The target is a PhoU domain-containing protein from Thermogemmatispora, or possibly one domain of it. Its site is a mostly helical surface, partly nonpolar and partly charged, with a short loop. The binder is a 78-residue minibinder.

Target sequence: MCKREAEDFRSLRELQDKLVRLGILTDERLTRALKAVELFDPALAQTVLPADPTIASLQATIEDEVRAFLLEAEEMGDSTLRFLVSLPVLGSELRLLSEEAQELARLVVWLSSSTAQVGQADGKAGQWPPALAGQGEQLLTFGRQISASAMALALALAEQDTQGAQRLWRQQRRLQHELTRLQRSLLLTMPAGALTSTGTNATAQPWIAYLSALALLLKRISSHAATLCERLIFVVEGVRSMRMLQRLEARLLVDRCHEPAQ

Starting binder: MTDEEFVKDLAESIPDGSPFGKEKRAYLRPYAQLNKERDEAIASGDKKREQEVTDRIEQILYLIYNLKKDYDEDQAKK

Co-folded model of the target and the binder:
């Protein structure tokens, strides 16, 4: 291996290592935020409210080093070009995921303040208004699945595991459909509860708003994870694999139309 | 069946060279490291760290269970 090829290989390895570190930091932030959701722990949520300056710095460094590499490159193979073109997208998506963790944290703090204002008991799991208990438990289950998915994504990035990324992509698409159905269920519950008693609206309304916003945030997180899976597959396997994913997405949507929800 | 028995079953049943093999190794490596970290937290009496690591182990076990389920389903189609 000539000296220039050895230096290019080291530079690309260092960029990959920075991407993996960004994935690990993002996973840690999401995990903490989702634990605060699960436990309804506003003190834990407050530790996630500030942006992580290391995440922002790593994203910026990746972008700068990609630009520097491209300015000095004389010739590069297709796989190196795909990697360099995809790094800013991967870095931006990981930073956006870390911002969703901050939004989850804000939601937990908001609920704590809102339930205190109406004199309701704190919003810990299992204390949902009875009409919302089913949706509440489903959302906690989806939150645990998303937390595990963030870990799986970081590991797939580290190993450049396209088969794992395809499995994860399918799981995220299914989860997005389930979250959409849950959002509809929350809407159907709200009109019935709103009309039946004077006290019911005051005590239930912060919970309905919380669960609706939580479902939306979880769906956004799942969408970013799916995008990250798509870009990872593109980096390793190329343009042909993107067309395969588009065909698989179309098939998945057709199959869901013919299968009952479970 | 214990978590250790289940993880051993996964390690033995999924070939390293299969399409699932890379993902298997990606989960088993951090599972082993996290168990070591939990043992260290217990020995030092750091309850907060112990709980944090236990939560991470539960996450990776969820991924391991889903991988095994999907692998078994894939084998049943053959």
């Amino acid at each position: 291996m000539c000296k220039r090829e050895a230096e290019d290989f080291r530079s690309l390895r260092e960029l990959q290592d920075k991407l993996v570190r960004l994935g690990i930091l993002t996973d840690e932030r999401l995990t903490r935020a989702l634990k605060a959701v699960e436990l309804f722990d506003p003190a834990l949520a407050q530790t996630v409210l500030p942006a992580d300056p290391t995440i922002a710095s790593l994203q910026a460094t990746i972008e700068d080093e990609v630009r520097a590499f491209l300015l000095e490159a004389e010739e590069m193979g297709d796989s190196t070009l795909r990697f360099l073109v995809s790094l800013p997208v991967l870095g931006s998506e990981l930073r956006l995921l870390s911002e969703e963790a901050q939004e989850l944290a804000r939601l937990v703090v908001w609920l704590s303040s809102s339930t205190a204002q109406v004199g309701q008991a704190d919003g810990k799991a299992g204390q949902w208004p009875p009409a919302l208990a089913g949706q509440g438990e489903q959302l906690l289950t989806f939150g645990r699945q998303i937390s595990a998915s963030a870990m799986a994504l970081a590991l797939a990035l580290a190993e450049q595991d396209t088969q794992g990324a395809q499995r994860l992509w399918r799981q995220q698409r299914r989860l997005q459909h389930e979250l959409t159905r849950l959002q509809r269920s929350l809407l159907l519950t709200m009109p019935a509860g709103a009309l039946t008693s004077t006290g019911t609206n005051a005590t239930a309304q912060p919970w309905i708003a919380y669960l609706s916003a939580l479902a939306l945030l979880l769906k956004r997180i799942s969408s970013h994870a799916a995008t990250l899976c798509e870009r990872l597959i593109f980096v390793v396997e190329g343009v042909r694999s993107m067309r395969m994913l588009q065909r698989l997405e179309a098939r998945l949507l057709v199959d869901r139309c013919h299968e009952p929800a479970q | 069946m214990t978590d250790e028995e289940f993880v051993k079953d996964l390690a033995e049943s999924i070939p390293d060279g299969s399409p699932f093999g890379k993902e298997k190794r990606a989960y088993l490596r951090p599972y082993a490291q996290l168990n070591k970290e939990r043992d260290e937290a217990i020995a030092s009496g750091d309850k907060k760290r112990e709980q944090e690591v236990t939560d991470r182990i539960e996450q990776i076990l969820y991924l391991i269970y889903n991988l095994k389920k999907d692998y078994d389903e894939d084998q049943a189609k053959k």

On the target, Ala148, Met151, Ala152 and Leu155 form a nonpolar patch. Asp27, Thr31, Arg32 and Lys35 lie on another helix, while Glu159, loop residues Gln160 and Asp161, and Arg167 make a second polar region.

All structures and binding effects here are inferred by computation, and none is measured. Every substitution is in the binder, and each mutant is compared with the parent sequence, the best design so far.

## Position 27

What does p.Tyr27Met do in the binder's second helix?

Result: The mutant ranks far worse. Tyr27 rests against target Leu155, whereas the methionine version yields no reliable model of the complex. A flexible chain may be a poor substitute for a broad ring here.

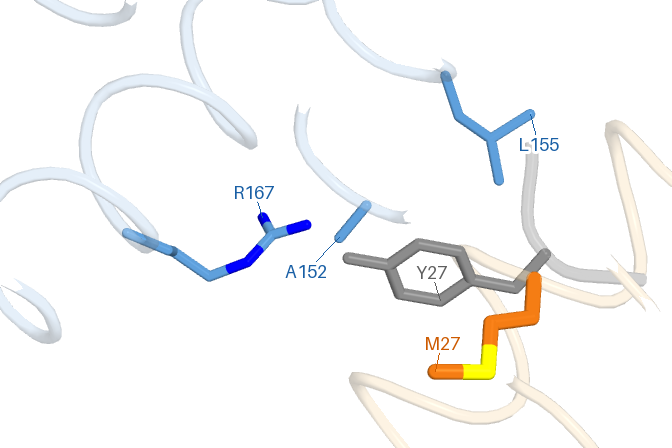
The p.Tyr27Met substitution near target Ala152, Leu155 and Arg167, with the old side chain gray, the new one orange and target residues blue. Each close-up shows one of several predicted models, with close polar atoms joined by dashes; the text counts only contacts that most of the models share.

## Positions 22 and 63

How does the binder respond to p.Lys22Arg with p.Leu63Arg?

Result: It ranks far worse and cannot be placed with confidence. Lys22 normally hydrogen-bonds to the target backbone at Glu159 and Gln160, while Leu63, in the third helix, covers target Ala148, Met151 and Ala152. Putting a charge on that nonpolar patch is the likelier problem, though the pair cannot prove it.

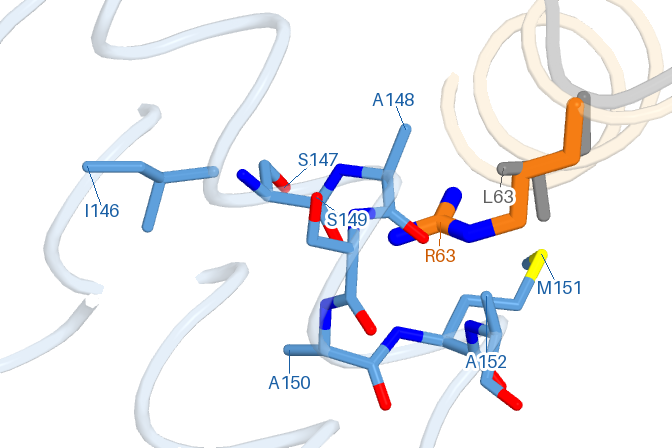
The p.Leu63Arg substitution, laid onto the parent's pose, near target Ala148, Met151 and Ala152.

## Position 23

What follows from p.Glu23Ser in the second helix?

Result: This mutant ranks far better and becomes the parent sequence. Glu23 forms a salt bridge with target Arg167 but sits near the like charge of target Asp161. Serine hydrogen-bonds to both and adds a backbone bond to Asp161, so relief of repulsion probably helps.

Binder Pro19 also gains a backbone bond to target Arg167, and binder Ala26 meets target Glu159. Binder Asp70 loses its salt bridge to Arg167, and binder Lys22 its bond to the Glu159 backbone.

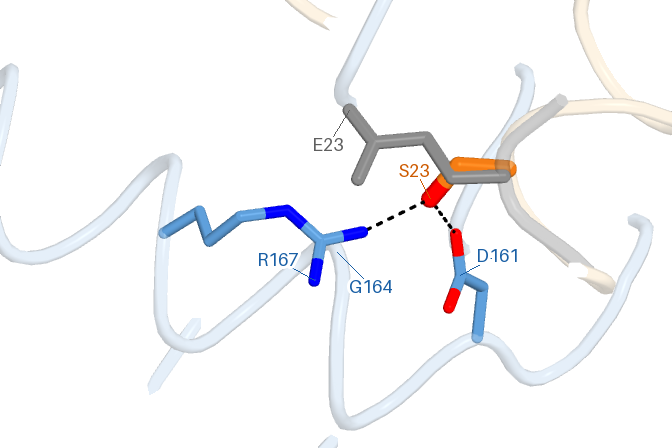
The p.Glu23Ser substitution beside target Asp161, Gly164 and Arg167.

## Positions 23 and 60

What happens when p.Ser23Lys accompanies p.Ile60Met?

Result: The pair ranks far worse, leaving no dependable pose. Lysine removes the hydroxyl linking target Asp161 and Arg167, and methionine replaces a branched side chain lying against target Met151. Either could be responsible.

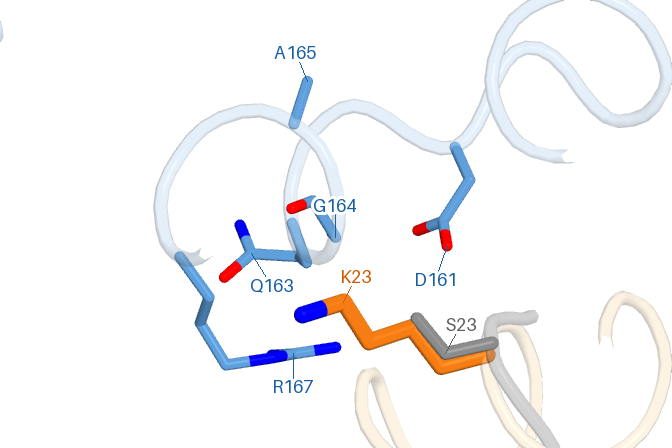
The p.Ser23Lys substitution, laid onto the parent's pose, near target Asp161, Gly164 and Arg167.

## Positions 26 and 44

How do p.Ala26Ser and p.Ser44Ala fare together?

Result: They rank better, and both carry forward. Ser26 touches target Glu159 as alanine did, position 44 has no lasting target contact either way, and binder Lys22 loses its bond to the target Gln160 backbone. These contacts do not explain the gain.

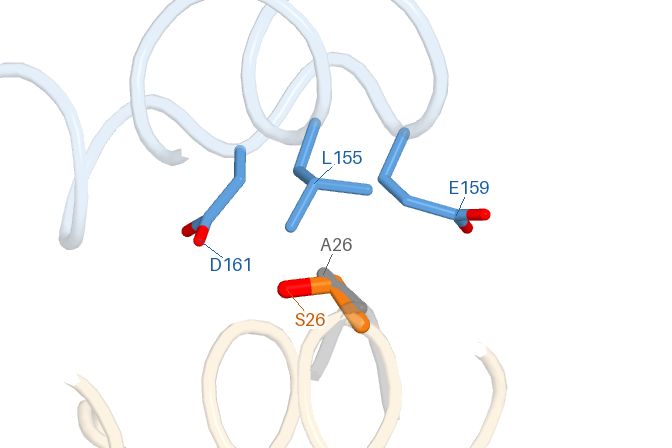
The p.Ala26Ser substitution near target Leu155, Glu159 and Asp161.

## Positions 23 and 27

What comes of combining p.Ser23Lys with p.Tyr27Phe?

Result: The mutant ranks far worse, and its placement is uncertain. Phenylalanine keeps the ring that meets target Leu155 but lacks the hydroxyl. Lysine again displaces the serine bonded to target Asp161 and Arg167, which makes it a suspect, although it is never tested alone.

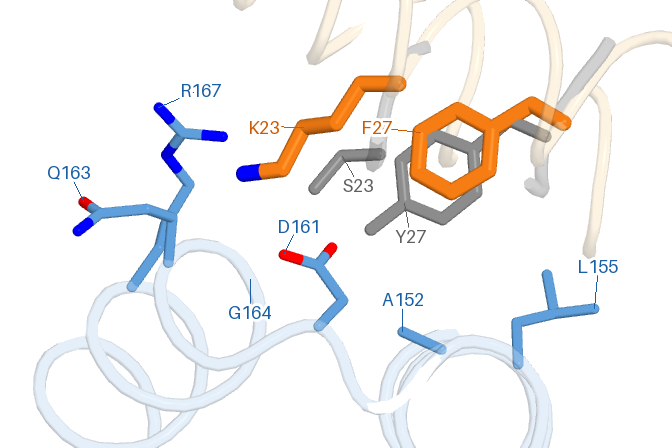
The p.Ser23Lys and p.Tyr27Phe substitutions near target Leu155, Asp161 and Arg167.

## Positions 13 and 54

What is the effect of p.Ser13Thr plus p.Thr54Ser?

Result: The ranking is about the same, and the parent sequence stays. These conservative swaps, in the first and third helices, make no consistent target contact before or after.

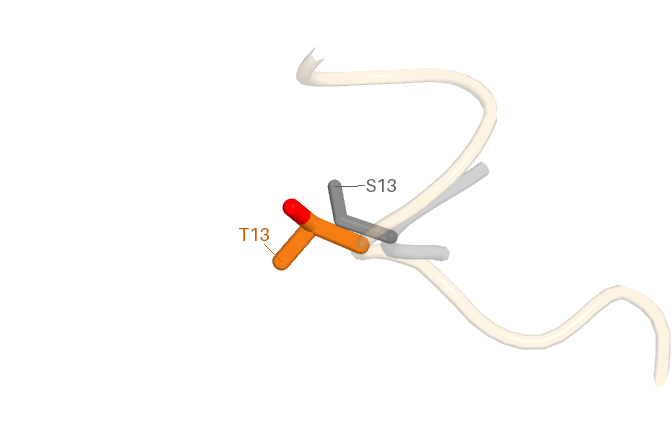
The p.Ser13Thr substitution, with no target residue close enough to draw.

## Positions 30 and 77

Where does p.Pro30Lys with p.Lys77Ala leave the design?

Result: It ranks better and is the new parent sequence. Pro30 touches target Leu155, while lysine reaches target Met151 too, presumably with its hydrocarbon stem. Binder Lys22 regains its bond to the target Gln160 backbone. Removing proline may also steady the second helix. Position 77 makes no stable target contact, but its contribution cannot be separated.

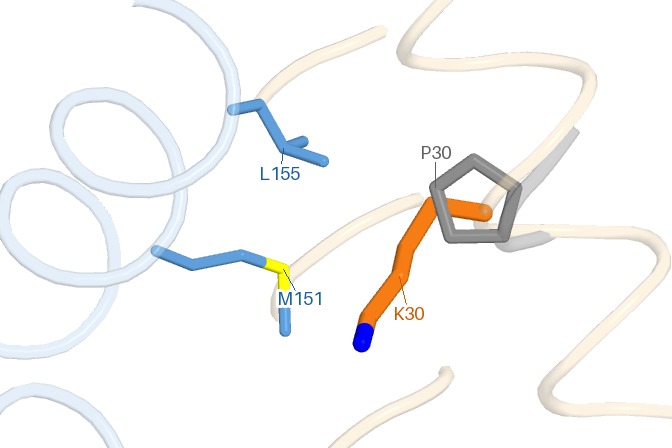
The p.Pro30Lys substitution beside target Met151 and Leu155.

## Positions 60 and 63

What do p.Ile60Phe and p.Leu63Lys do to the third helix's interface?

Result: The mutant ranks far worse, with no trustworthy complex. Both original residues contact target Met151, and Leu63 also covers target Ala148 and Ala152. The ring may crowd this patch, or the charge may be hard to bury, as suspected for arginine at 63.

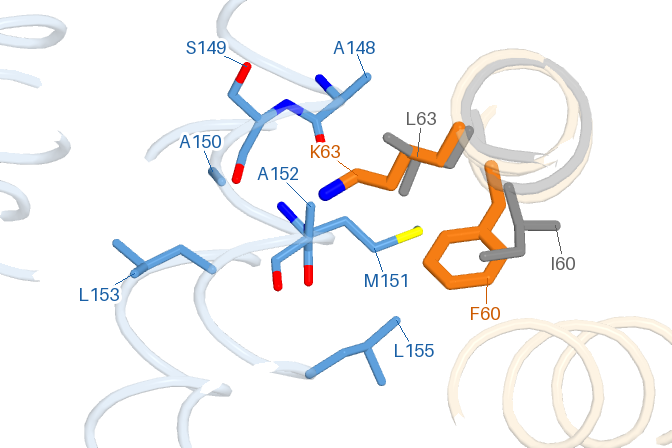
The p.Leu63Lys and p.Ile60Phe substitutions, laid onto the parent's pose, near target Ala148, Met151, Ala152 and Leu155.

## Position 29

How does p.Arg29Ile compare?

Result: It ranks roughly level and is not kept. Arg29 forms a salt bridge with target Glu159, and isoleucine makes no regular contact. The bridge apparently adds little, perhaps because water competes for both charges.

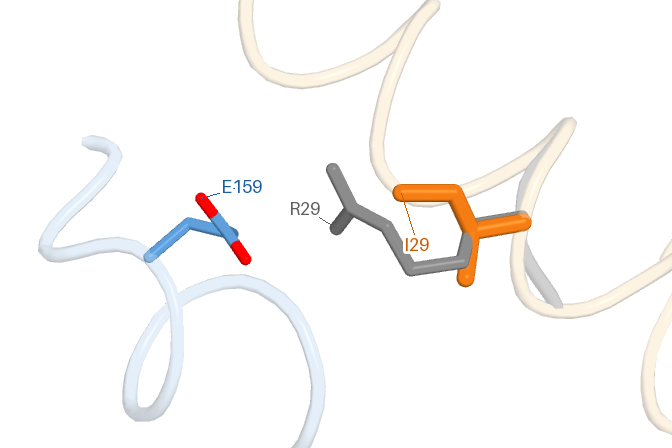
The p.Arg29Ile substitution near target Glu159.

## Position 22

What does p.Lys22Arg do alone?

Result: The ranking is essentially unchanged, so lysine stays. Both residues lie against target Asp161, and the hydrogen bond shifts from the target backbone at Gln160 to Glu159. Although the parent sequence has since changed, this tolerance points to p.Leu63Arg as the cause of the earlier pair's drop.

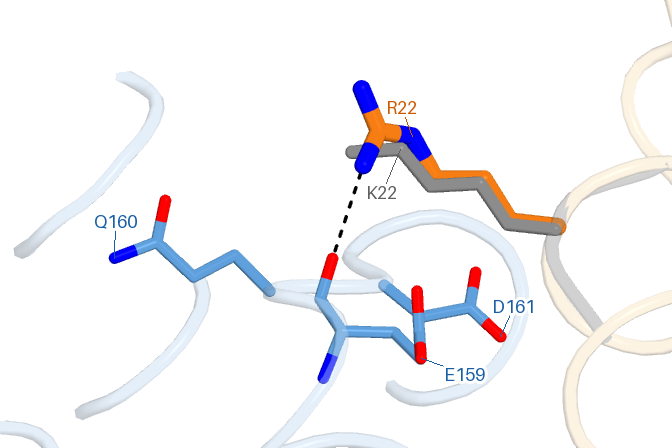
The p.Lys22Arg substitution beside target Glu159, Gln160 and Asp161.

## Positions 27 and 56

What happens with p.Tyr27Val and p.Arg56His?

Result: Together they rank far worse and give no convincing pose. Valine offers target Leu155 much less surface than tyrosine. Binder Arg56 forms a salt bridge with target Asp27, hydrogen-bonds to target Thr31 and touches target Met151, a set of tasks that shorter, mostly neutral histidine probably cannot match. Either loss might suffice.

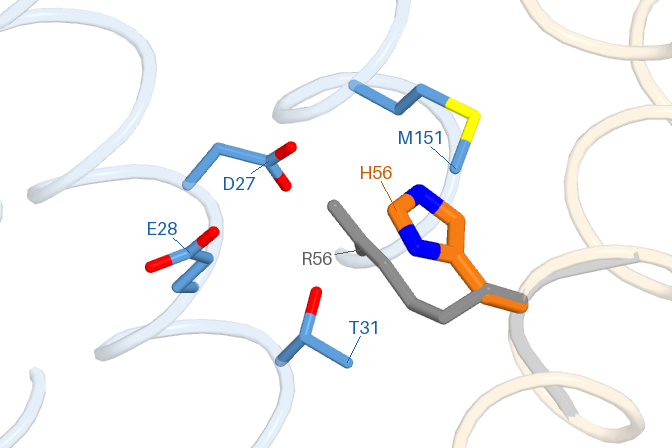
The p.Arg56His substitution, laid onto the parent's pose, near target Asp27, Thr31 and Met151.

## Positions 23 and 34

How does the design take p.Ser23Tyr with p.Leu34Glu?

Result: It ranks far worse, and the binder adopts a different pose. Position 23 leaves target Asp161 and Arg167, with tyrosine instead meeting target Ile24, Met151, Ala154 and Leu155 and hydrogen-bonding to target Asp27. Binder Leu34 only grazes Met151, and glutamate makes no persistent contact. The ring may be too large for serine's place, though the new charge could also contribute.

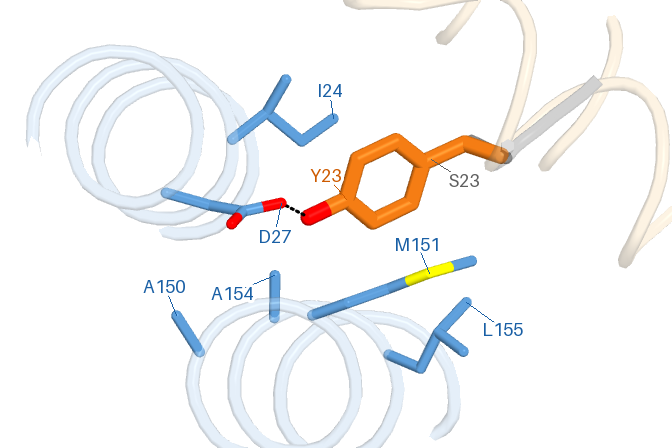
The p.Ser23Tyr substitution, with the old binder laid onto the new pose, near target Ile24, Asp27, Met151, Ala154 and Leu155.

## Positions 26 and 59

What results from p.Ser26Phe plus p.Gln59Asn?

Result: This combination ranks far worse, and no binding pose is well supported. Phenylalanine may not fit where small Ser26 meets target Glu159. Binder Gln59 hydrogen-bonds to target Ser147 and touches target Met151, and asparagine, one carbon shorter, may not reach.

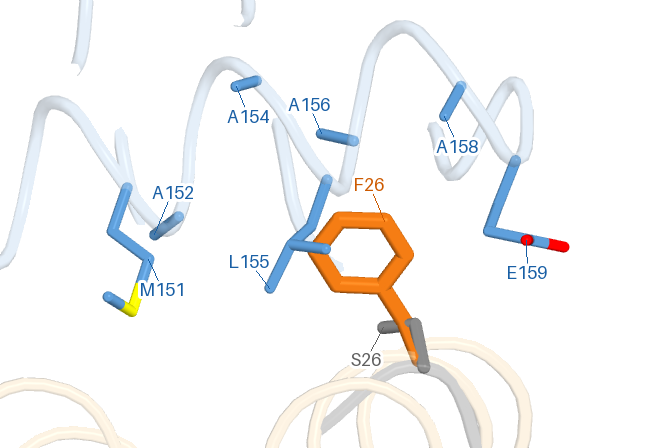
The p.Ser26Phe substitution, laid onto the parent's pose, near target Leu155, Ala158 and Glu159.

## Positions 30 and 55

How do p.Lys30Arg and p.Asp55Tyr perform?

Result: They rank on a par with the parent sequence, which is retained. Arg30 keeps the contact with target Leu155 but not Met151. Tyr55 trades a salt bridge with target Lys35 for contact with target Thr31 and a hydrogen bond to target Glu38, while binder Gln59 gains a bond to Thr31. Gains and losses may cancel.

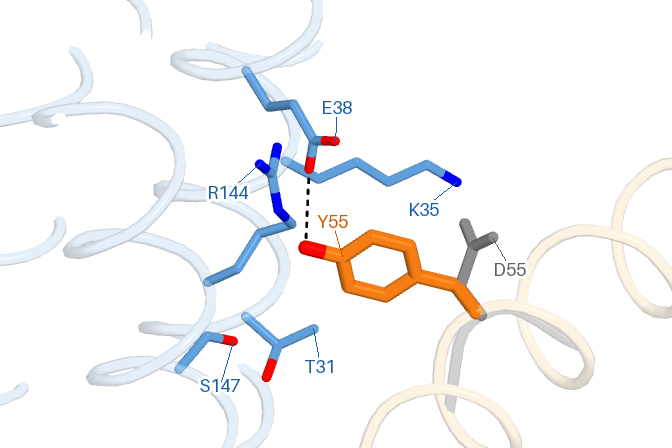
The p.Asp55Tyr substitution near target Thr31, Lys35 and Glu38.

## Position 20

What does p.Phe20Glu change?

Result: The ranking hardly moves, and phenylalanine stays. Its ring lies against target Arg167, which glutamate only brushes despite its opposite charge. Binder Pro19 also loses its backbone bond to Arg167, suggesting that these edge contacts are dispensable.

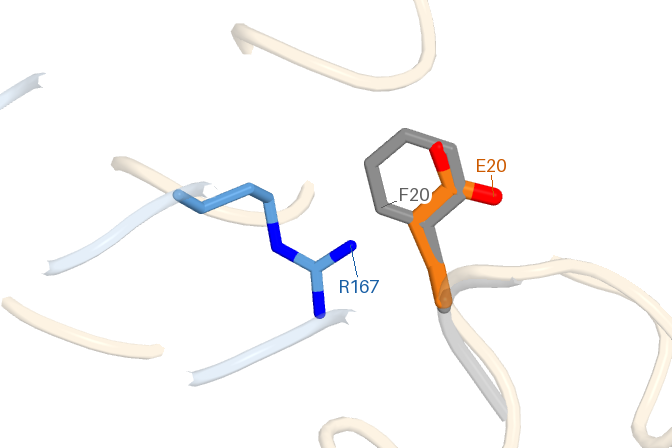
The p.Phe20Glu substitution beside target Arg167.

## What the target wants

The best design carries p.Glu23Ser, p.Ala26Ser, p.Pro30Lys, p.Ser44Ala and p.Lys77Ala. It ranks far better than the start and has a confidently predicted interface.

Final binder: MTDEEFVKDLAESIPDGSPFGKSKRSYLRKYAQLNKERDEAIAAGDKKREQEVTDRIEQILYLIYNLKKDYDEDQAAK

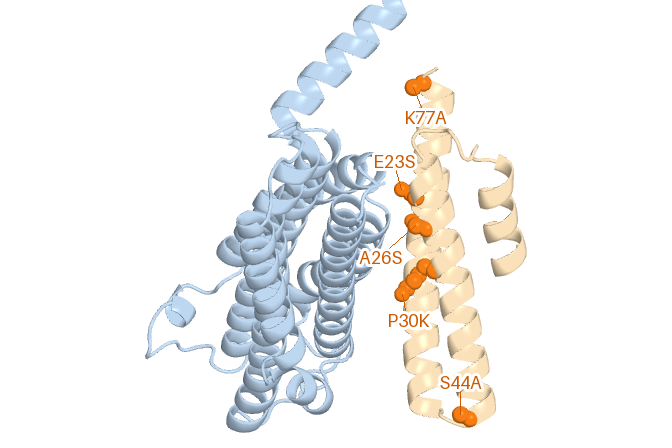
The final complex, with the target pale blue, the binder pale orange and side chains that differ from the start as orange spheres.

The predictions favor covering the target's nonpolar patch with binder Tyr27, Ile60, Leu63 and the long side chain of Lys30. They favor a small, neutral hydrogen-bonding residue at binder position 23, where serine links target Asp161 and Arg167, and a small residue at 26. Binder Arg56 and Gln59 seem worth keeping for their reach to target Asp27, Thr31 and Ser147, though each is changed only in a pair.

Binder positions 20, 22, 29 and 55 appear more forgiving. The models argue against methionine at 27 and, with less certainty because the substitutions come in pairs, against positive charge at 63, bulk at 23 or 26, and replacing Ile60.